# Mutating a nanobody against a Planctomycetota nucleotidyltransferase domain-containing protein

Target sequence: MNERSLRAIARKYRLDAVVLFGSRARGDAKPGSDFDVCVSAPRLRGNEAELAGDLIETLGEDVDLCLLERIGPSLLLSVALEGKLLWGRRDRFDRMRLSALRQWQDSRKYVEAVSAYLDRNAG

Starting nanobody sequence: QVQLVESGGGLVQPGGSLRLSCAASGFTISSRAVSWVRQAPGEGFEWVSSIFPDGTVLDGDSAKGRFTTSRDDAKNTLYLQMSNLQPEDTGVYYCATASYSKRRGPKFSWGQGTQVTVSS

Predicted complex (target, then binder):
């Protein structure tokens, strides 16, 4: 991973963070697997395709890009739990992790109801 | 198959200490974030703490200053050292982890829980 290239991309798009998650972050990716990348990009103005292209050039494989500002609670929790901070401030990343864990706590009753339903209807 | 088994709960007096364990199998404990959560009688779940692969520990409000979260990578085990326990700490304590897959989305795994009762 070329840190200089990530820093240039982060400045170009005014990113607050770049977070790798999924199989590449876990270390169980197969060769040629996509990179799952979530960015904090509050100032991005319609440039998502260009950003993804720049990330592909830097990473060497296809990129599945999401924005921290737009993803739902389940994906946010996964990014918080599995994510590896590639660029950005550690303290802001840890605050995002804390926020995601607190949101998960608030939704735990819903998850239990869904899990109980699936258990009753599983073979 | 991911499995989590909690132990170490019991009955203690106010001010006492307990050490909870969470034995993990089916994954390496240092490869994912693993969390302690608890449920008091008649209440919802409360996040207690999480330890991340990089060793960072984040504590919920109930854990700050009283509980210490750690893991032993050789034993594939998560620990919660609790001190100065009070009646409001009574509840079932669970360890939990999650993984994300594009095909299936997030998958959560919980243990069966271990009961902690703080009473005189």
């Amino acid at each position: 991973m070329n840190e200089r290239s990530l820093r240039a991309i982060a400045r170009k798009y005014r990113l607050d963070a770049v977070v790798l998650f999924g199989s590449r972050a876990r270390g169980d990716a197969k060769p040629g697997s996509d990179f799952d990348v979530c960015v904090s990009a509050p100032r991005l103005r319609g440039n998502e395709a260009e950003l993804a292209g720049d990330l592909i050039e830097t990473l060497g494989e296809d990129v599945d890009l999401c924005l921290l500002e737009r993803i739902g609670p389940s994906l946010l929790l996964s990014v918080a739990l599995e994510g590896k901070l590639l660029w950005g401030r550690r303290d802001r990343f840890d605050r995002m992790r804390l926020s995601a864990l607190r949101q998960w706590q608030d939704s735990r009753k819903y998850v239990e109801a869904v899990s109980a339903y699936l258990d009753r209807n599983a073979g | 198959q991911v499995q989590l088994v909690e132990s170490g709960g019991g009955l203690v007096q106010p001010g006492g200490s307990l050490r909870l364990s969470c034995a993990a199998s089916g994954f390496t404990i240092s490869s994912r974030a693993v969390s302690w959560v608890r449920q008091a009688p008649g209440e919802g779940f409360e996040w207690v703490s999480s330890i991340f692969p990089d060793g960072t520990v984040l504590d919920g409000d109930s854990a700050k200053g009283r509980f210490t979260t750690s893991r032993d990578d050789a034993k594939n085990t998560l620990y919660l050292q609790m001190s100065n326990l009070q009646p409001e700490d009574t509840g079932v304590y669970y360890c939990a982890t999650a993984s994300y897959s594009k095909r299936r989305g997030p998958k959560f795994s919980w243990g069966q829980g271990t009961q902690v009762t703080v009473s005189s």

The site on this nucleotidyltransferase domain-containing protein is largely helical. Target L77, L81, L98, L101 and W104 form a hydrophobic surface, accompanied by basic R90 and R97 and acidic D34 and D64. Both chains are numbered sequentially, without an antibody numbering scheme.

All structures and binding effects here are computed, not measured. Each variant is compared with the parent, the best design so far, and its mutations carry forward only if it scores higher.

1. L58I/D59E/K102N/F108L scores below the parent and cannot be placed reliably on the target. In CDR3, asparagine removes the charge that pairs with target D34 and D64, and leucine replaces the ring against target L77 and W104. Either loss could matter, as could the CDR2 mutations.

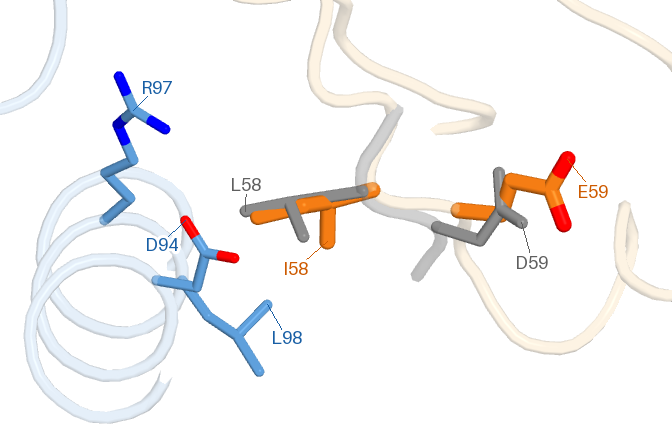
L58I/D59E near target D94, R97 and L98, with old side chains gray, new ones orange and target residues blue. These views use one predicted model apiece and draw its polar contacts as dashes; the text counts only contacts that most of the models share.

2. F52L/T56V/Y100F/F108N is predicted to bind worse, with an uncertain orientation. Three contacting aromatics change together: F52 of CDR2, which lies against target L81 and R97, and Y100 and F108 of CDR3. Their effects cannot be separated.

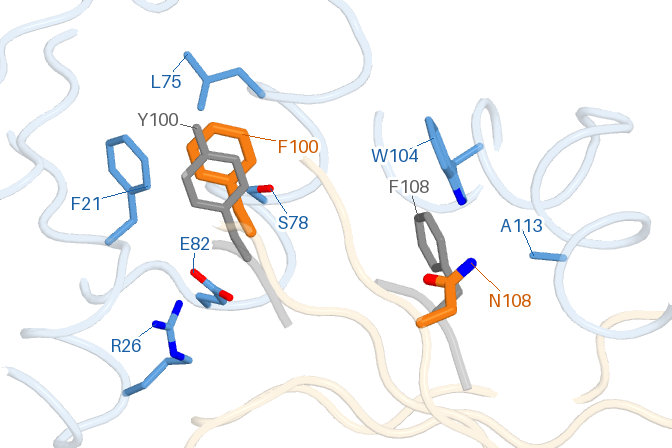
Y100F/F108N with target F21, L75, S78 and W104.

3. With S50R/F52K, predicted affinity decreases. No dependable complex emerges, but two new positive charges in CDR2 plausibly suit neither the target's hydrophobic L81 and L101 nor its basic R97.

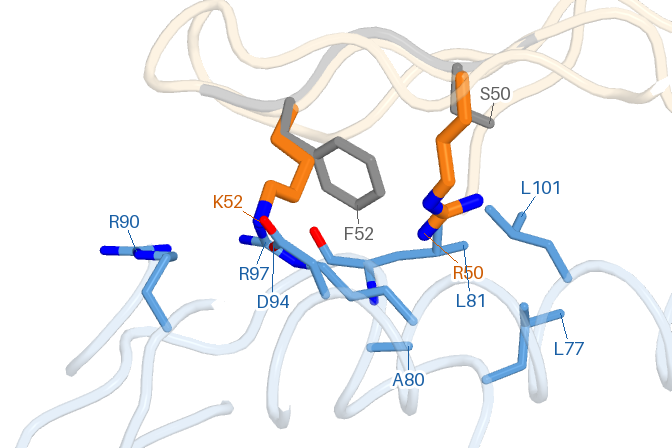
S50R/F52K overlaid on the parent's pose, near target L81, R97 and L101.

4. S50R/S99T is inferior by the score, and its placement is unclear. The parent's serines only graze target L101 and E82, respectively. Arginine may be too bulky beside that leucine, although the CDR3 threonine could also contribute.

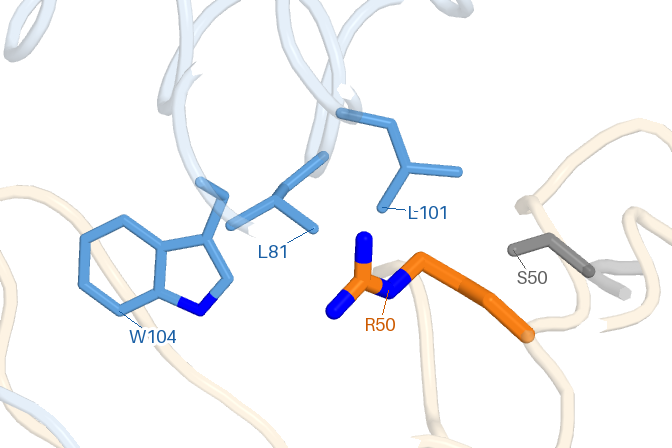
S50R beside target L81, L101 and W104.

5. Y100S/P106E lowers predicted affinity and leaves the new contacts uncertain. The parent's tyrosine nestles among target F21, L75 and S78, while its proline meets target S74. Serine probably cannot fill the space the tyrosine vacates.

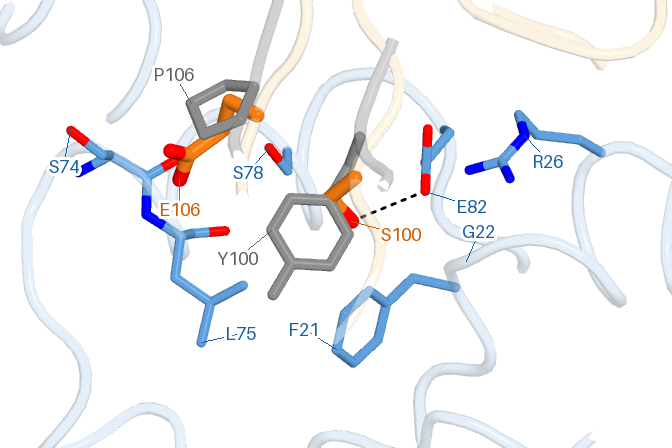
Y100S/P106E with target F21, S74, L75 and S78.

6. T56Y/Y100N scores below the parent, without a trustworthy binding geometry. A large ring replaces a CDR2 threonine that skims target D94 and R97, while the small, polar asparagine likely forfeits packing against target F21 and L75.

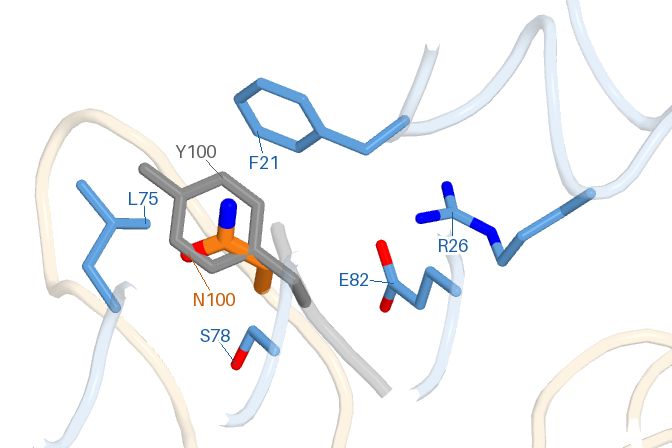
Y100N among target F21, L75 and S78.

7. S50D/F108M is predicted to bind worse. The interface is unresolved, but a carboxylate near target L101 may be costly to desolvate, and flexible methionine may cover target W104 less well than a flat ring.

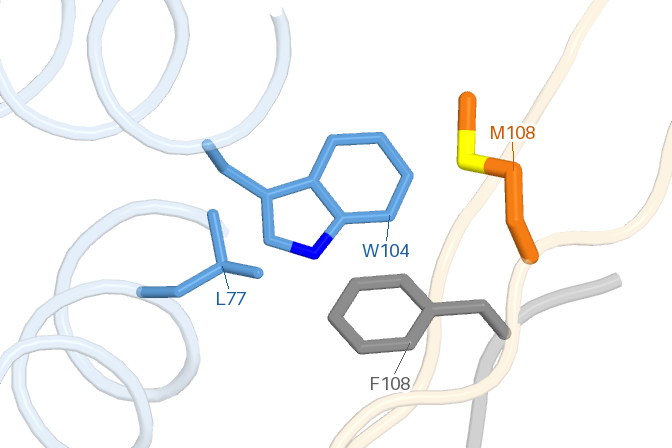
F108M beside target L77 and W104.

8. D59E/K102R scores far above the parent and replaces it. The CDR3 arginine keeps lysine's salt bridges to target D34 and D64 and adds packing against D34. Its broad guanidinium group may span these carboxylates better, while the CDR2 glutamate merely brushes target L98. Elsewhere, binder S35 and W47 gain contact with target W104, although W47 loses target Q105 and binder D54 loses its bridge to target R97. Neither mutation is tested alone.

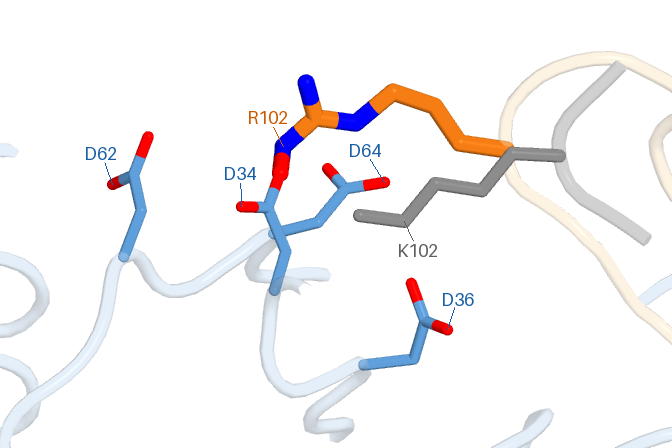
K102R with target D34, D36, D62 and D64.

9. With L replacing T in CDR2 and E replacing S in CDR3, T56L/S99E increases predicted affinity and becomes the parent. Leucine just reaches target D94 and R97, where threonine has no persistent contact. Glutamate exchanges serine's packing against target R26 for a backbone hydrogen bond to target E82, but approaches the like-charged target D28. Binder F108 also gains target L81. These mixed changes offer no single explanation.

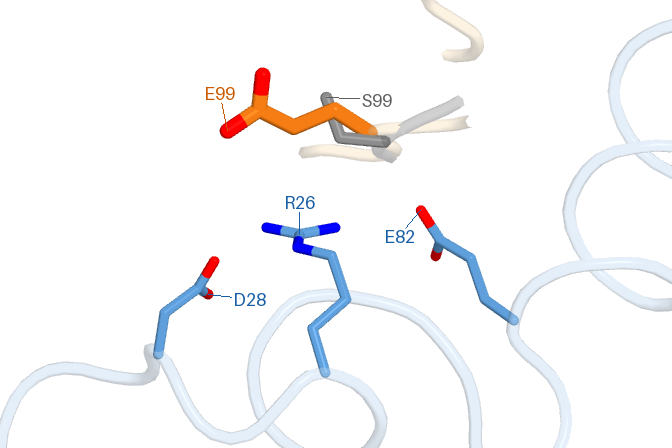
S99E near target R26, D28 and E82.

10. L58I/Y100R is predicted to bind far worse, and no reliable arrangement is found. Arginine would bring a charge to the tyrosine's place beside target F21 and L75. Isoleucine's different branching may also disturb CDR2 packing against target R97 and L101.

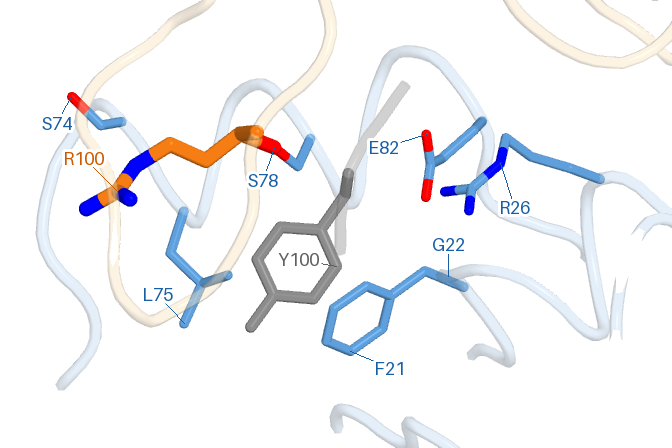
Y100R with target F21, G22 and L75.

11. P53H/E59D/A98L/P106S is superior by the score, and all four mutations carry forward. In CDR2, histidine hydrogen-bonds to the backbone of target G83 and rests against target K84, where proline makes no lasting contact. In CDR3, leucine keeps alanine's contacts with target L81 and E82 and extends to L77 and S78, apparently filling spare room. Serine trades proline's packing for hydrogen bonds to target S74 and S78. Binder position 59 reverts to aspartate and disengages, binder A33 gains a backbone hydrogen bond with target L81, and binder E99 loses its bond to target E82. The credit belongs to the set.

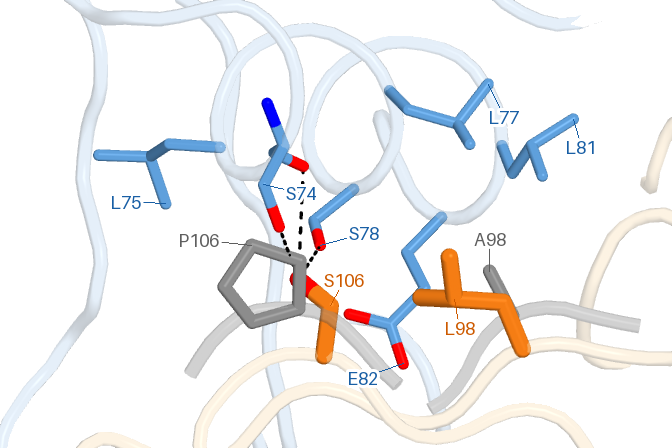
A98L/P106S with target S74, L77, S78 and L81.

12. D54P/L56Y/Y100L/F108D scores far below the parent, with no convincing complex. Proline cannot keep the CDR2 salt bridges to target R90 and R97. CDR3 loses two contacting rings, and its new aspartate seems poorly suited to target L77, L81 and W104.

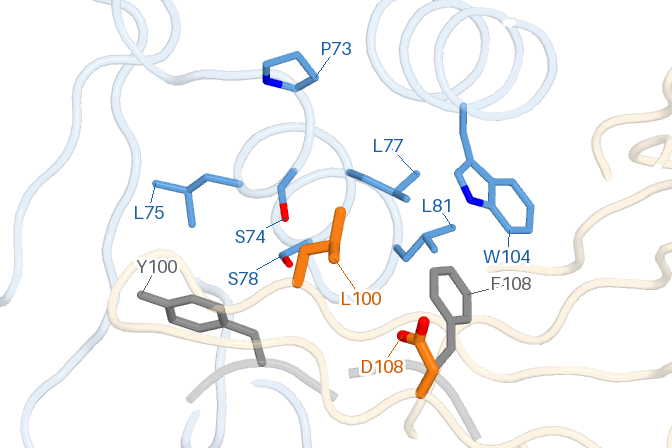
Y100L/F108D overlaid on the parent's pose, near target L75, L77, L81 and W104.

13. With S31H/S106E, predicted affinity decreases sharply. Glutamate retains a hydrogen bond to target S74 but loses those to its backbone and to target S78, suggesting that short serine fits this helix better. The CDR1 histidine, like its predecessor, only grazes target A25 and R26. It may still contribute, since neighbouring binder R32 loses its salt bridge to target D28.

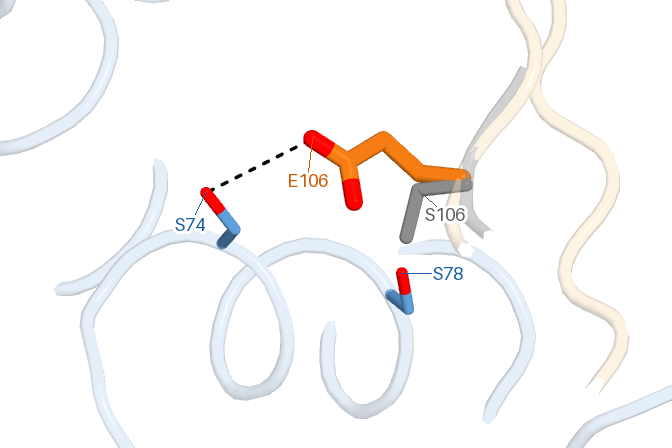
S106E beside target S74 and S78.

14. F52E/R102S is far inferior by the score, and its contacts cannot be assigned. A carboxylate replaces the ring covering target L81, R97 and L101, and serine cannot form a salt bridge with target D64. Both losses plausibly count.

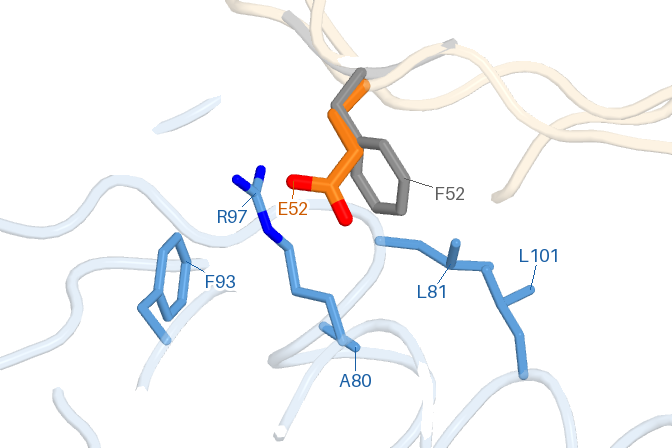
F52E overlaid on the parent's pose, near target L81, R97 and L101.

15. S50F/F52M/Y100N/F108E is predicted to bind much worse, with no settled geometry. The rings facing target L81, F21 and W104 all disappear, and a new ring near target L101 evidently does not compensate.

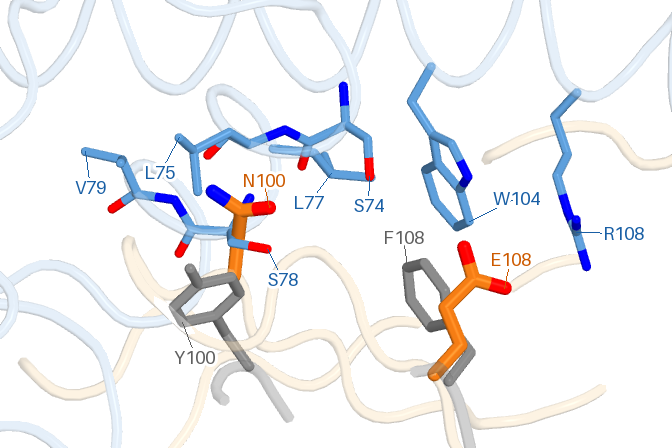
Y100N/F108E overlaid on the parent's pose, near target L75, L77 and W104.

16. F52R/L56I greatly decreases predicted affinity and leaves the orientation in doubt. Arginine probably sacrifices hydrophobic packing and repels target R97, though the milder change beside target D94 cannot be excluded.

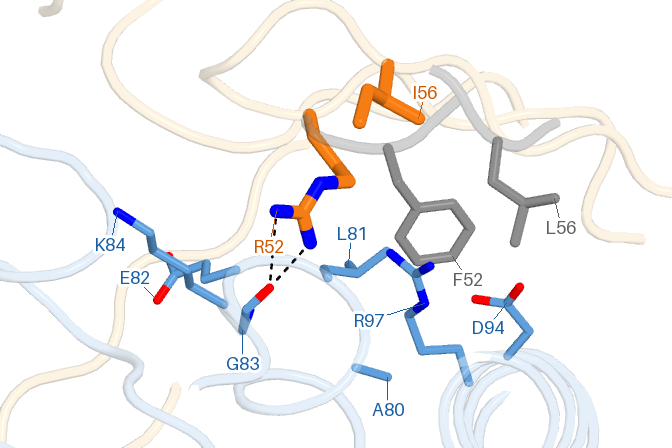
F52R/L56I with target L81, D94 and R97.

17. L58V/F108Y scores far below the parent. The shorter valine keeps target L101 but loses R97 and L98. Tyrosine only skims target L77 and W104 and loses L81, perhaps because its hydroxyl fits this nonpolar patch poorly. The framework loosens too, as binder V37 leaves target W104 and binder W47 leaves target L98.

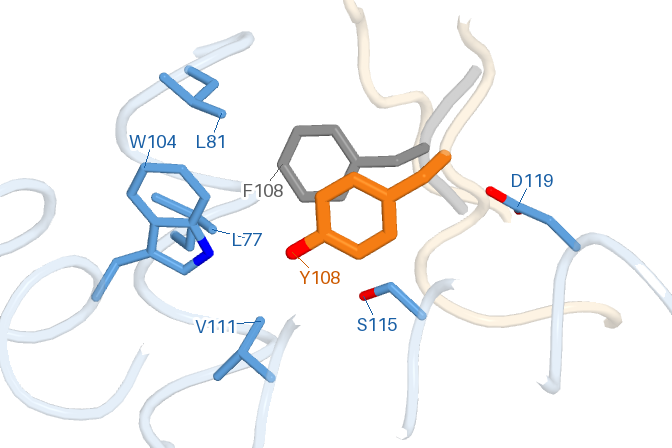
F108Y near target L77, L81 and W104.

18. R32K/F52L is predicted to bind far worse. The CDR1 lysine still lies against target R26 but lacks arginine's salt bridge to target D28. Leucine keeps target L81 and R97 but misses L101, and binder A33 loses its hydrogen bond to target L81. Preserving charge and hydrophobicity appears insufficient when reach is lost.

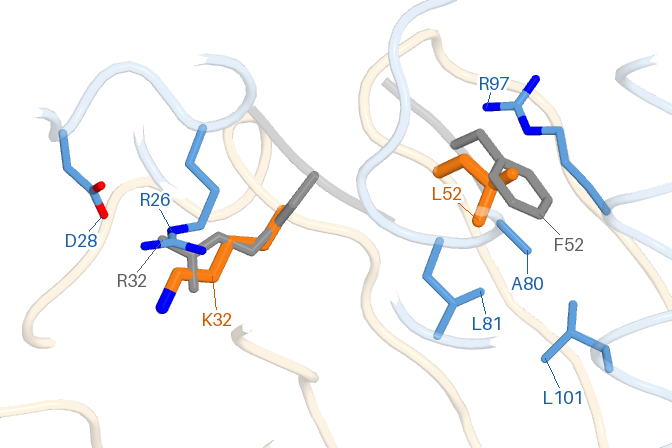
R32K/F52L with target R26, D28, L81 and L101.

The best design is variant 11, which scores far above the start and has a confidently modelled interface. Its net mutations are P53H/T56L/A98L/S99E/K102R/P106S.

Final nanobody sequence: QVQLVESGGGLVQPGGSLRLSCAASGFTISSRAVSWVRQAPGEGFEWVSSIFHDGLVLDGDSAKGRFTTSRDDAKNTLYLQMSNLQPEDTGVYYCATLEYSRRRGSKFSWGQGTQVTVSS

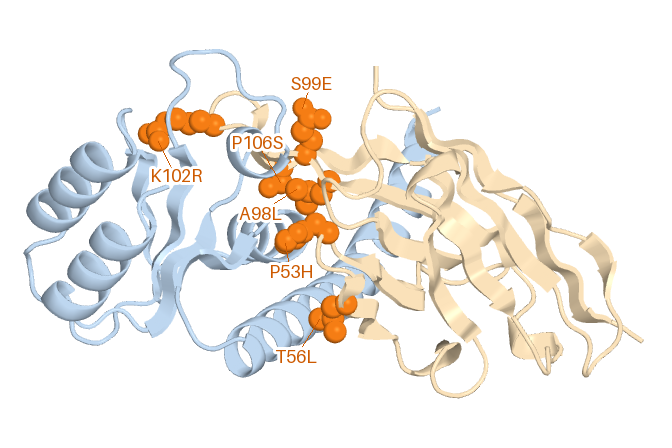
The final complex, with the target pale blue, the binder pale orange and side chains that differ from the start as orange spheres.

The predictions favor close hydrophobic coverage of the target's helices. Binder F52, L58, L98 and F108, supported by framework V37, W47 and W110, cover the target's leucines and W104. Binder Y100 supplies a ring against target F21 and L75.

Around this core, they favor binder R32 and R102 facing target D28 and D64, and binder D54 facing target R90 and R97. Binder H53 and the small S106 provide hydrogen bonds, while binder L56 and E99 meet target D94 and R26. These preferences are inferred from combined mutations.

The changes to avoid are replacing binder F52, Y100 or F108, even conservatively, shortening or rebranching L58, adding bulk or charge at S50, and placing glutamate at binder position 106. Every variant containing one of these scores below its parent.